Biochemist: An exposed strand edge offers backbone hydrogen bonds, but the side chains around it range from oily to charged. How does a minibinder accommodate both on our target, a DUF1566 domain-containing protein from Betaproteobacteria?

The target sequence is: MQQIQLPPLVEGEIYVGVIGDKNGDFHHVILLPGDNDAATWQAQVEWAKSIGGDLPTRVEQAMLWANHRDQFQKRAYWSNTSDDDPDYAGWAWCQTFAYGDQTYDEQYSEFRARAVRRLSI

The starting binder is: MKTYIYEGKTYTYEVIFKTDNEFLYAVRDKDGMVIGIVILDLSPSEEEKAEEEARKLTGEIIRLNN

The predicted pose of the binder on its target:
């Protein structure tokens, strides 16, 4: 049982870890239950919010691959990261959980999603 | 890979990714489980400074995990 001074987890949630930066901003990452069937990036953004969470960042997806790849199908999953570069307008990043590699694709492509929630420390 | 010992427990931290303006360090426990990631907004020429900051933040992550 992990006692790291965070609020009780809801049944089906998995504690993932901590992300920290040099500004002193730390947050816990918690994987929410649910694994949504393939849909467009925007649909998955909305789905994740509908269950109280968000799509993971690319960094959070790397952590999920490291410790929790067994919680995903061997398919691509959308991240919350899109690119503001005009050359990539309408693209977003995803991670495959077959091999843990990250690529980006057009937002109307259909990939799966899982959601996380974050607790600022 | 560097070692960090806290209350008799062994942890490691090591860079897992760097770009022209970022270092990412993974913090792992004794079993190899990633318990945290440190993101540092530093250039590759600042590797010594990145190491110093990564160690400080690793300590904070370890204390949060205990």
């Amino acid at each position: 049982m992990q006692q790291i001074q965070l609020p009780p987890l809801v049944e089906g949630e998995i504690y993932v870890g901590v992300i920290g930066d040099k500004n002193g901003d730390f947050h816990h990452v918690i994987l929410l239950p649910g694994d949504n069937d393939a849909a467009t990036w925007q649909a998955q953004v909305e789905w994740a919010k509908s269950i109280g969470g968000d799509l993971p960042t690319r960094v959070e997806q790397a952590m999920l691959w490291a410790n929790h790849r067994d919680q995903f199908q061997k398919r691509a999953y959308w991240s919350n990261t899109s690119d503001d570069d005009p050359d990539y307008a309408g693209w977003a990043w995803c991670q495959t959980f077959a091999y843990g590699d990250q690529t980006y694709d057009e937002q109307y492509s259909e990939f799966r999603a899982r959601a996380v929630r974050r607790l600022s420390i | 890979m560097k070692t960090y010992i806290y209350e008799g427990k062994t942890y490691t931290y090591e860079v897992i990714f760097k770009t022209d303006n970022e270092f990412l360090y993974a913090v792992r426990d004794k079993d190899g489980m990633v318990i945290g990631i440190v993101i540092l907004d530093l250039s590759p020429s600042e590797e010594e400074k990145a190491e110093e900051e990564a160690r400080k933040l690793t300590g904070e992550i370890i204390r949060l995990n205990n």

Structural biologist: All structures and binding effects here are predictions, not experimental findings. The binder's fourth strand pairs with target Val18, Gly20 and Lys22, while its helix lies against target Phe26. Each variant is compared with the parent sequence, the best design so far.

Biochemist: What about binder glutamate 60 to tyrosine with asparagine 65 to lysine?

Structural biologist: These helix residues touch target Phe26 and Ile4, respectively. Predicted binding is about the same. Tyr60 still meets Phe26, while Lys65 has no steady partner.

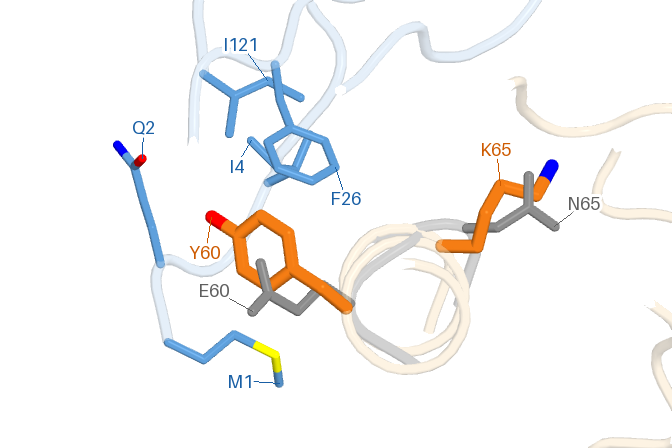
Glutamate 60 to tyrosine and asparagine 65 to lysine near target Ile4 and Phe26, with old side chains gray, new ones orange and target residues blue. Each close-up shows one of several predicted models, with close polar atoms joined by dashes; a bond that most other predictions lack is treated as absent in the text.

Biochemist: And valine 38 to leucine with leucine 64 to tryptophan?

Structural biologist: Val38, on the pairing strand, grazes target Gly20; helical Leu64 touches target Phe26 and Ile121. The prediction hardly moves. Leu38 rests against Gly20, and Trp64 trades Phe26 for target Ile4.

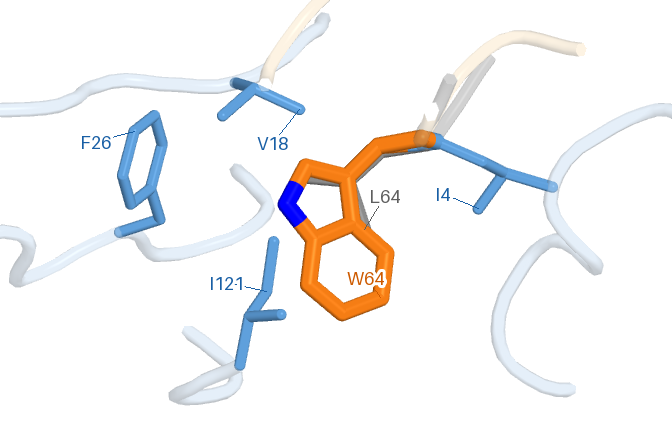
Leucine 64 to tryptophan near target Ile4, Phe26 and Ile121.

Biochemist: Glutamate 22 to asparagine with isoleucine 39 to asparagine?

Structural biologist: Glu22, on the third strand, has no steady contact. Ile39 touches target Ile19 and Val59 and pairs with Gly20 and Lys22. Predicted binding holds level. Asn22 stays unengaged, and Asn39 keeps only Gly20 and Val59, so the other contacts seem dispensable here.

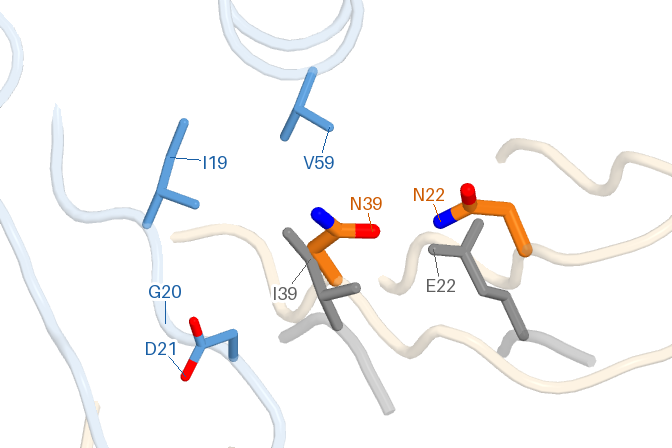
Glutamate 22 and isoleucine 39 to asparagine, with target Ile19, Gly20 and Val59.

Biochemist: What does leucine 64 to valine do?

Structural biologist: Leu64 spans target Phe26 and Ile121. The variant is a comparable predicted binder, although the shorter valine reaches only Ile121.

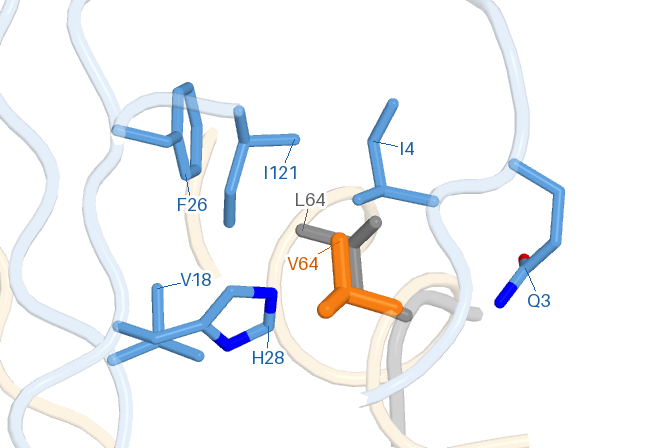
Leucine 64 to valine near target Phe26 and Ile121.

Biochemist: Glycine 36 to glutamate with aspartate 41 to tyrosine?

Structural biologist: On the pairing strand, Gly36 brushes target Val18 and Met63, and Asp41 touches target Lys22. There is a large predicted loss, with no reliable binding arrangement. Glutamate may crowd the paired strands, but either mutation could be responsible.

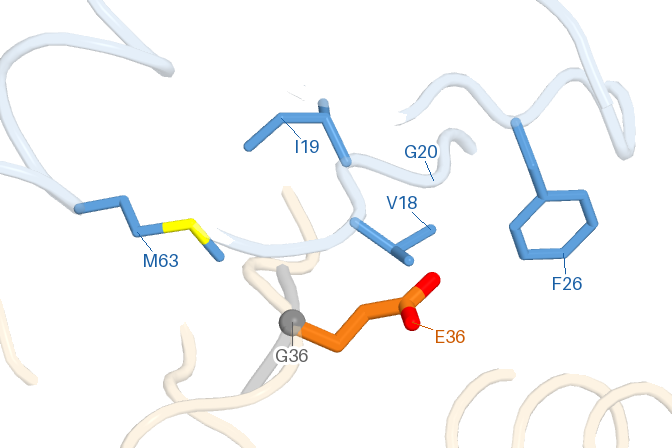
Glycine 36 to glutamate near target Val18 and Met63.

Biochemist: How about valine 34 to leucine?

Structural biologist: This loop residue touches target Ala66, and its backbone hydrogen-bonds to target Asn67. Predicted binding is essentially unchanged. Leucine keeps both and adds target Met63, without evident benefit.

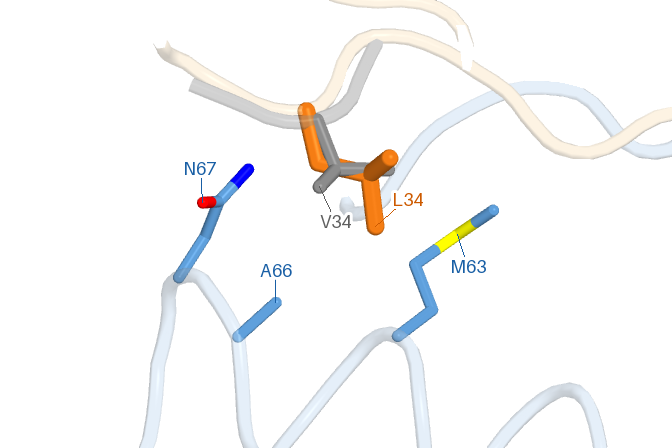
Valine 34 to leucine near target Met63, Ala66 and Asn67.

Biochemist: Glutamate 60 to tryptophan with asparagine 65 to leucine?

Structural biologist: The originals touch target Phe26 and Ile4. There is no clear predicted gain or loss. Trp60 stays on Phe26 and Leu65 reaches target Tyr15 and Val18, while binder Ile39 loses its backbone bond to target Lys22.

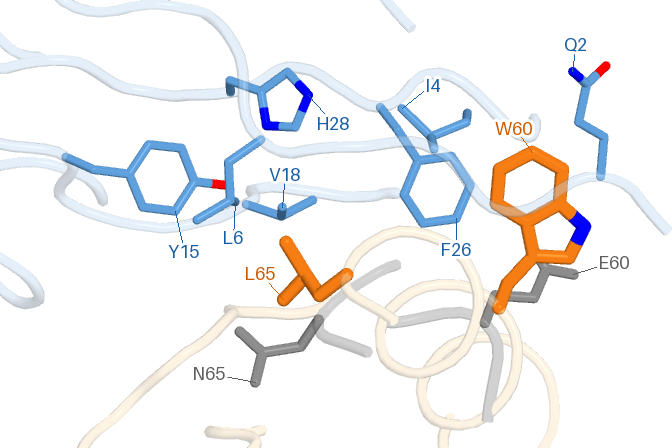
Glutamate 60 to tryptophan and asparagine 65 to leucine near target Tyr15, Val18 and Phe26.

Biochemist: And methionine 33 to asparagine?

Structural biologist: Met33, in a loop, lies against target Asn67. Predicted binding stays similar. Asn33 scarcely reaches it, suggesting that this contact contributes little.

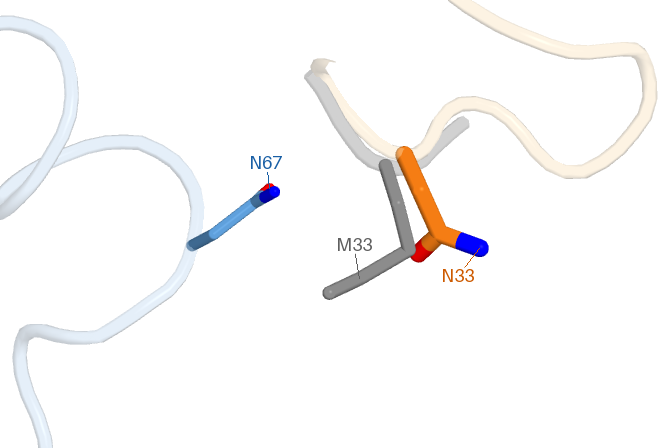
Methionine 33 to asparagine beside target Asn67.

Biochemist: Isoleucine 37 to alanine with asparagine 65 to aspartate?

Structural biologist: Ile37 pairs with target Val18 and Gly20 and touches Val59 and Met63; Asn65 meets target Ile4. The prediction is roughly even. Ala37 loses Val59 but keeps its backbone bonds, while Asp65 adds target Gln3 and a hydrogen bond to Ile4's backbone. Contacts also shift elsewhere, so effects may cancel.

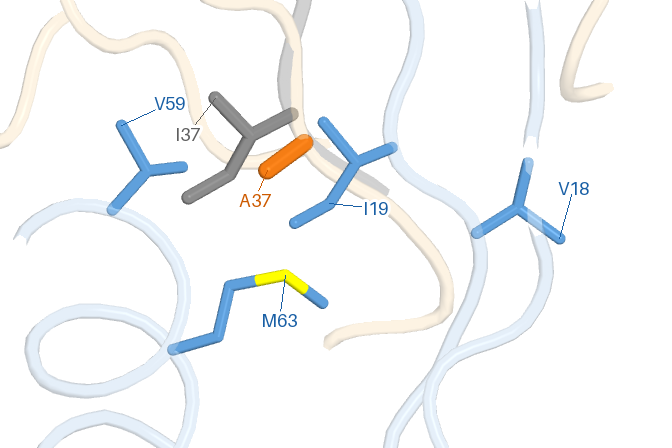
Isoleucine 37 to alanine near target Val18, Val59 and Met63.

Biochemist: What about asparagine 65 to glycine?

Structural biologist: Asn65 rests on target Ile4. Removing its side chain leaves predicted binding much the same. Glycine only skims target Gln2 and Ile4, so asparagine probably adds little.

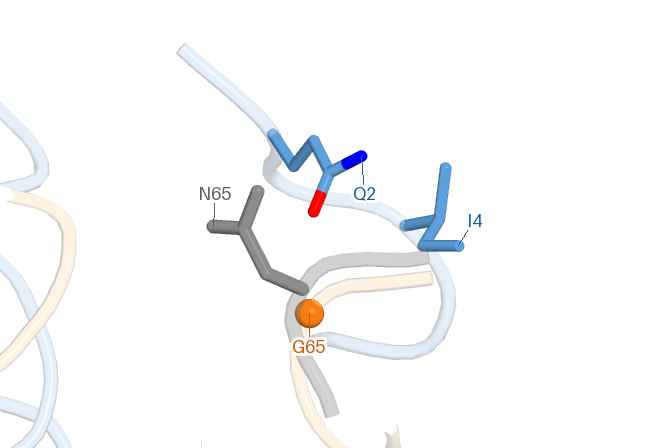
Asparagine 65 to glycine near target Gln2 and Ile4.

Biochemist: Glutamate 60 to threonine with leucine 64 to isoleucine?

Structural biologist: Both touch target Phe26, and Leu64 also meets target Ile121. This is a better predicted binder, replacing the starting design as the parent sequence. Those contacts persist, and Ile64 adds target Val18. Its branching may fit this hydrophobic patch better, though neither mutation can take sole credit.

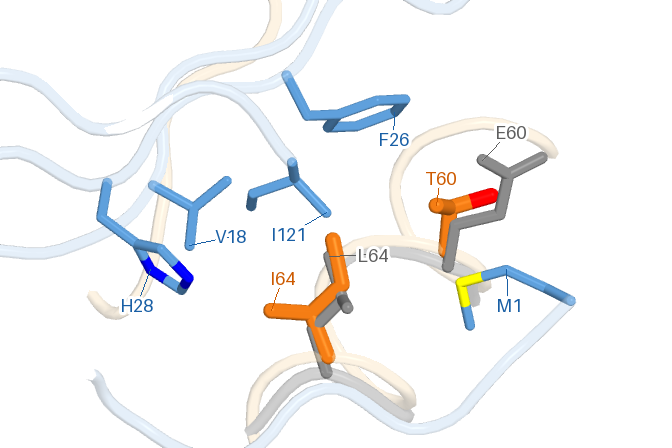
Glutamate 60 to threonine and leucine 64 to isoleucine near target Val18, Phe26 and Ile121.

Biochemist: And glycine 36 to phenylalanine?

Structural biologist: Gly36 lightly touches target Val18 and Met63. The predicted loss is large, and the binder cannot be placed with confidence. Together with the glutamate variant, this suggests there is no room for a bulky side chain.

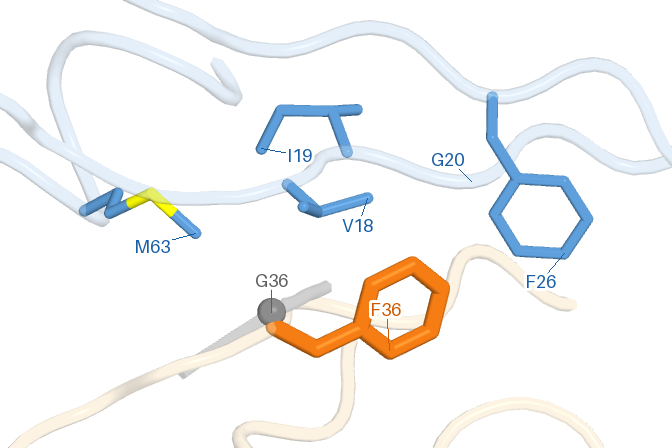
Glycine 36 to phenylalanine near target Val18 and Met63.

Biochemist: What does leucine 57 to glycine do?

Structural biologist: Helical Leu57 lies against target Asp21 and Phe26. The variant is a far poorer predicted binder, with no dependable placement. Glycine removes the packing side chain and may also loosen the helix.

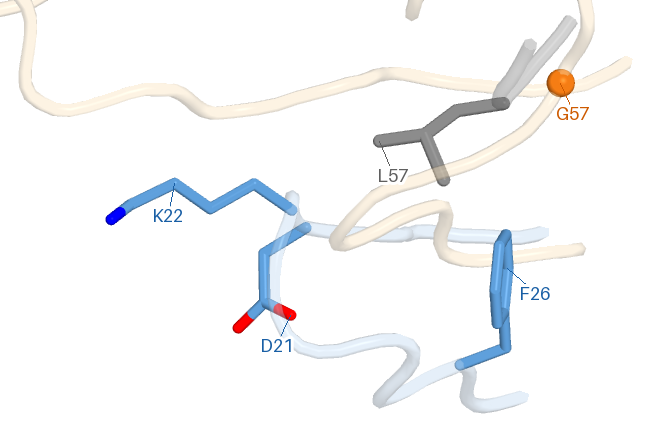
Leucine 57 to glycine, laid onto the parent sequence's pose, near target Asp21, Lys22 and Phe26.

Biochemist: Phenylalanine 17 to glutamate?

Structural biologist: Phe17, on the second strand, has no lasting target contact. The mutation brings a predicted gain and joins the parent sequence. Glu17 only grazes target Arg58, but attraction between their opposite charges plausibly helps.

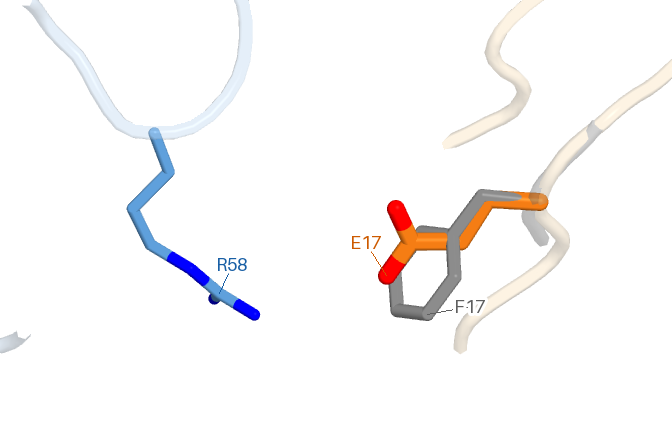
Phenylalanine 17 to glutamate near target Arg58.

Biochemist: How about asparagine 65 to leucine alone?

Structural biologist: In this parent sequence, Asn65 has no steady partner. The variant is a better predicted binder and is carried forward. Leu65 covers target Tyr15 and Val18, probably burying more hydrophobic surface. Binder Ile61 also reaches Val18, and binder Glu22 forms a salt bridge with target Arg58. Leucine gives no predicted gain in the earlier variant with Trp60, so its benefit appears to depend on the surrounding sequence.

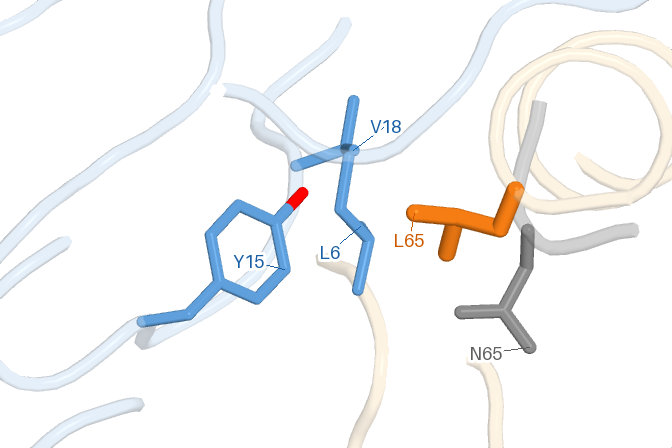
Asparagine 65 to leucine near target Leu6, Tyr15 and Val18.

Biochemist: And isoleucine 61 to alanine?

Structural biologist: From the helix, Ile61 touches target Val18 and Phe26. The result is a predicted loss. Alanine keeps only Phe26, likely leaving a gap. Binder Glu17 and Glu22 also lose their salt bridges to target Arg58, and binder Leu57 loses target Asp21.

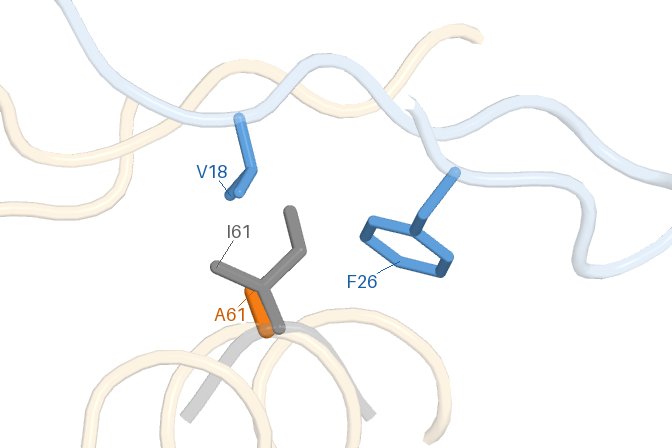
Isoleucine 61 to alanine near target Val18 and Phe26.

Biochemist: Leucine 24 to glutamine with isoleucine 64 to leucine?

Structural biologist: Leu24, on the third strand, touches target Val59; Ile64 meets target Val18, Phe26 and Ile121. A large predicted loss follows. Gln24 hardly reaches Val59, and Leu64 loses Val18. Both salt bridges to target Arg58 disappear, as does binder Val34's contact with target Met63. Poorer packing at two patches could explain it, but the mutations' shares are unresolved.

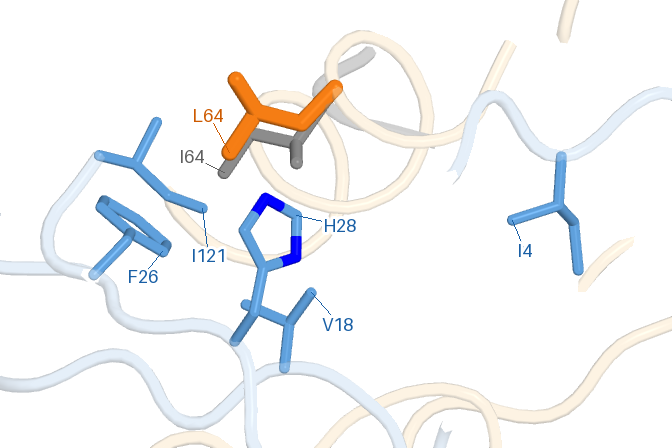
Isoleucine 64 to leucine near target Val18, Phe26 and Ile121.

Biochemist: Which design comes out best overall?

Structural biologist: The one combining phenylalanine 17 to glutamate, glutamate 60 to threonine, leucine 64 to isoleucine and asparagine 65 to leucine. It is a far better predicted binder than the start, with a confidently modelled interface.

Its sequence is: MKTYIYEGKTYTYEVIEKTDNEFLYAVRDKDGMVIGIVILDLSPSEEEKAEEEARKLTGTIIRILN

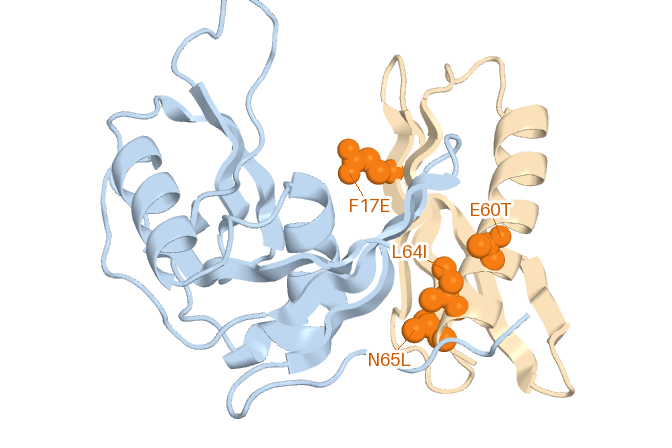
The whole final complex, with the target pale blue, the binder pale orange and side chains that differ from the start as orange spheres.

Biochemist: So what does this target want from a binder?

Structural biologist: The predictions favor a strand whose backbone, at binder positions 35, 37 and 39, pairs with target Val18 and Gly20, with glycine at 36. Beside it, binder Leu24, Val34, Ile37 and Ile39 cover the target helix at Val59, Met63 and Ala66, although 34, 37 and 39 tolerate some substitution.

They also favor an aliphatic helix face, with binder Leu57, Ile61, Ile64 and Leu65 over target Tyr15, Val18, Phe26 and Ile121, and acidic side chains at binder 17 and 22 facing target Arg58. Binder positions 33 and 60 appear permissive, and large aromatics at 60 or 64 show no predicted gain in the combinations considered. The predictions argue against bulk at 36, against trimming 57 or 61 and, less certainly, against a polar residue at 24.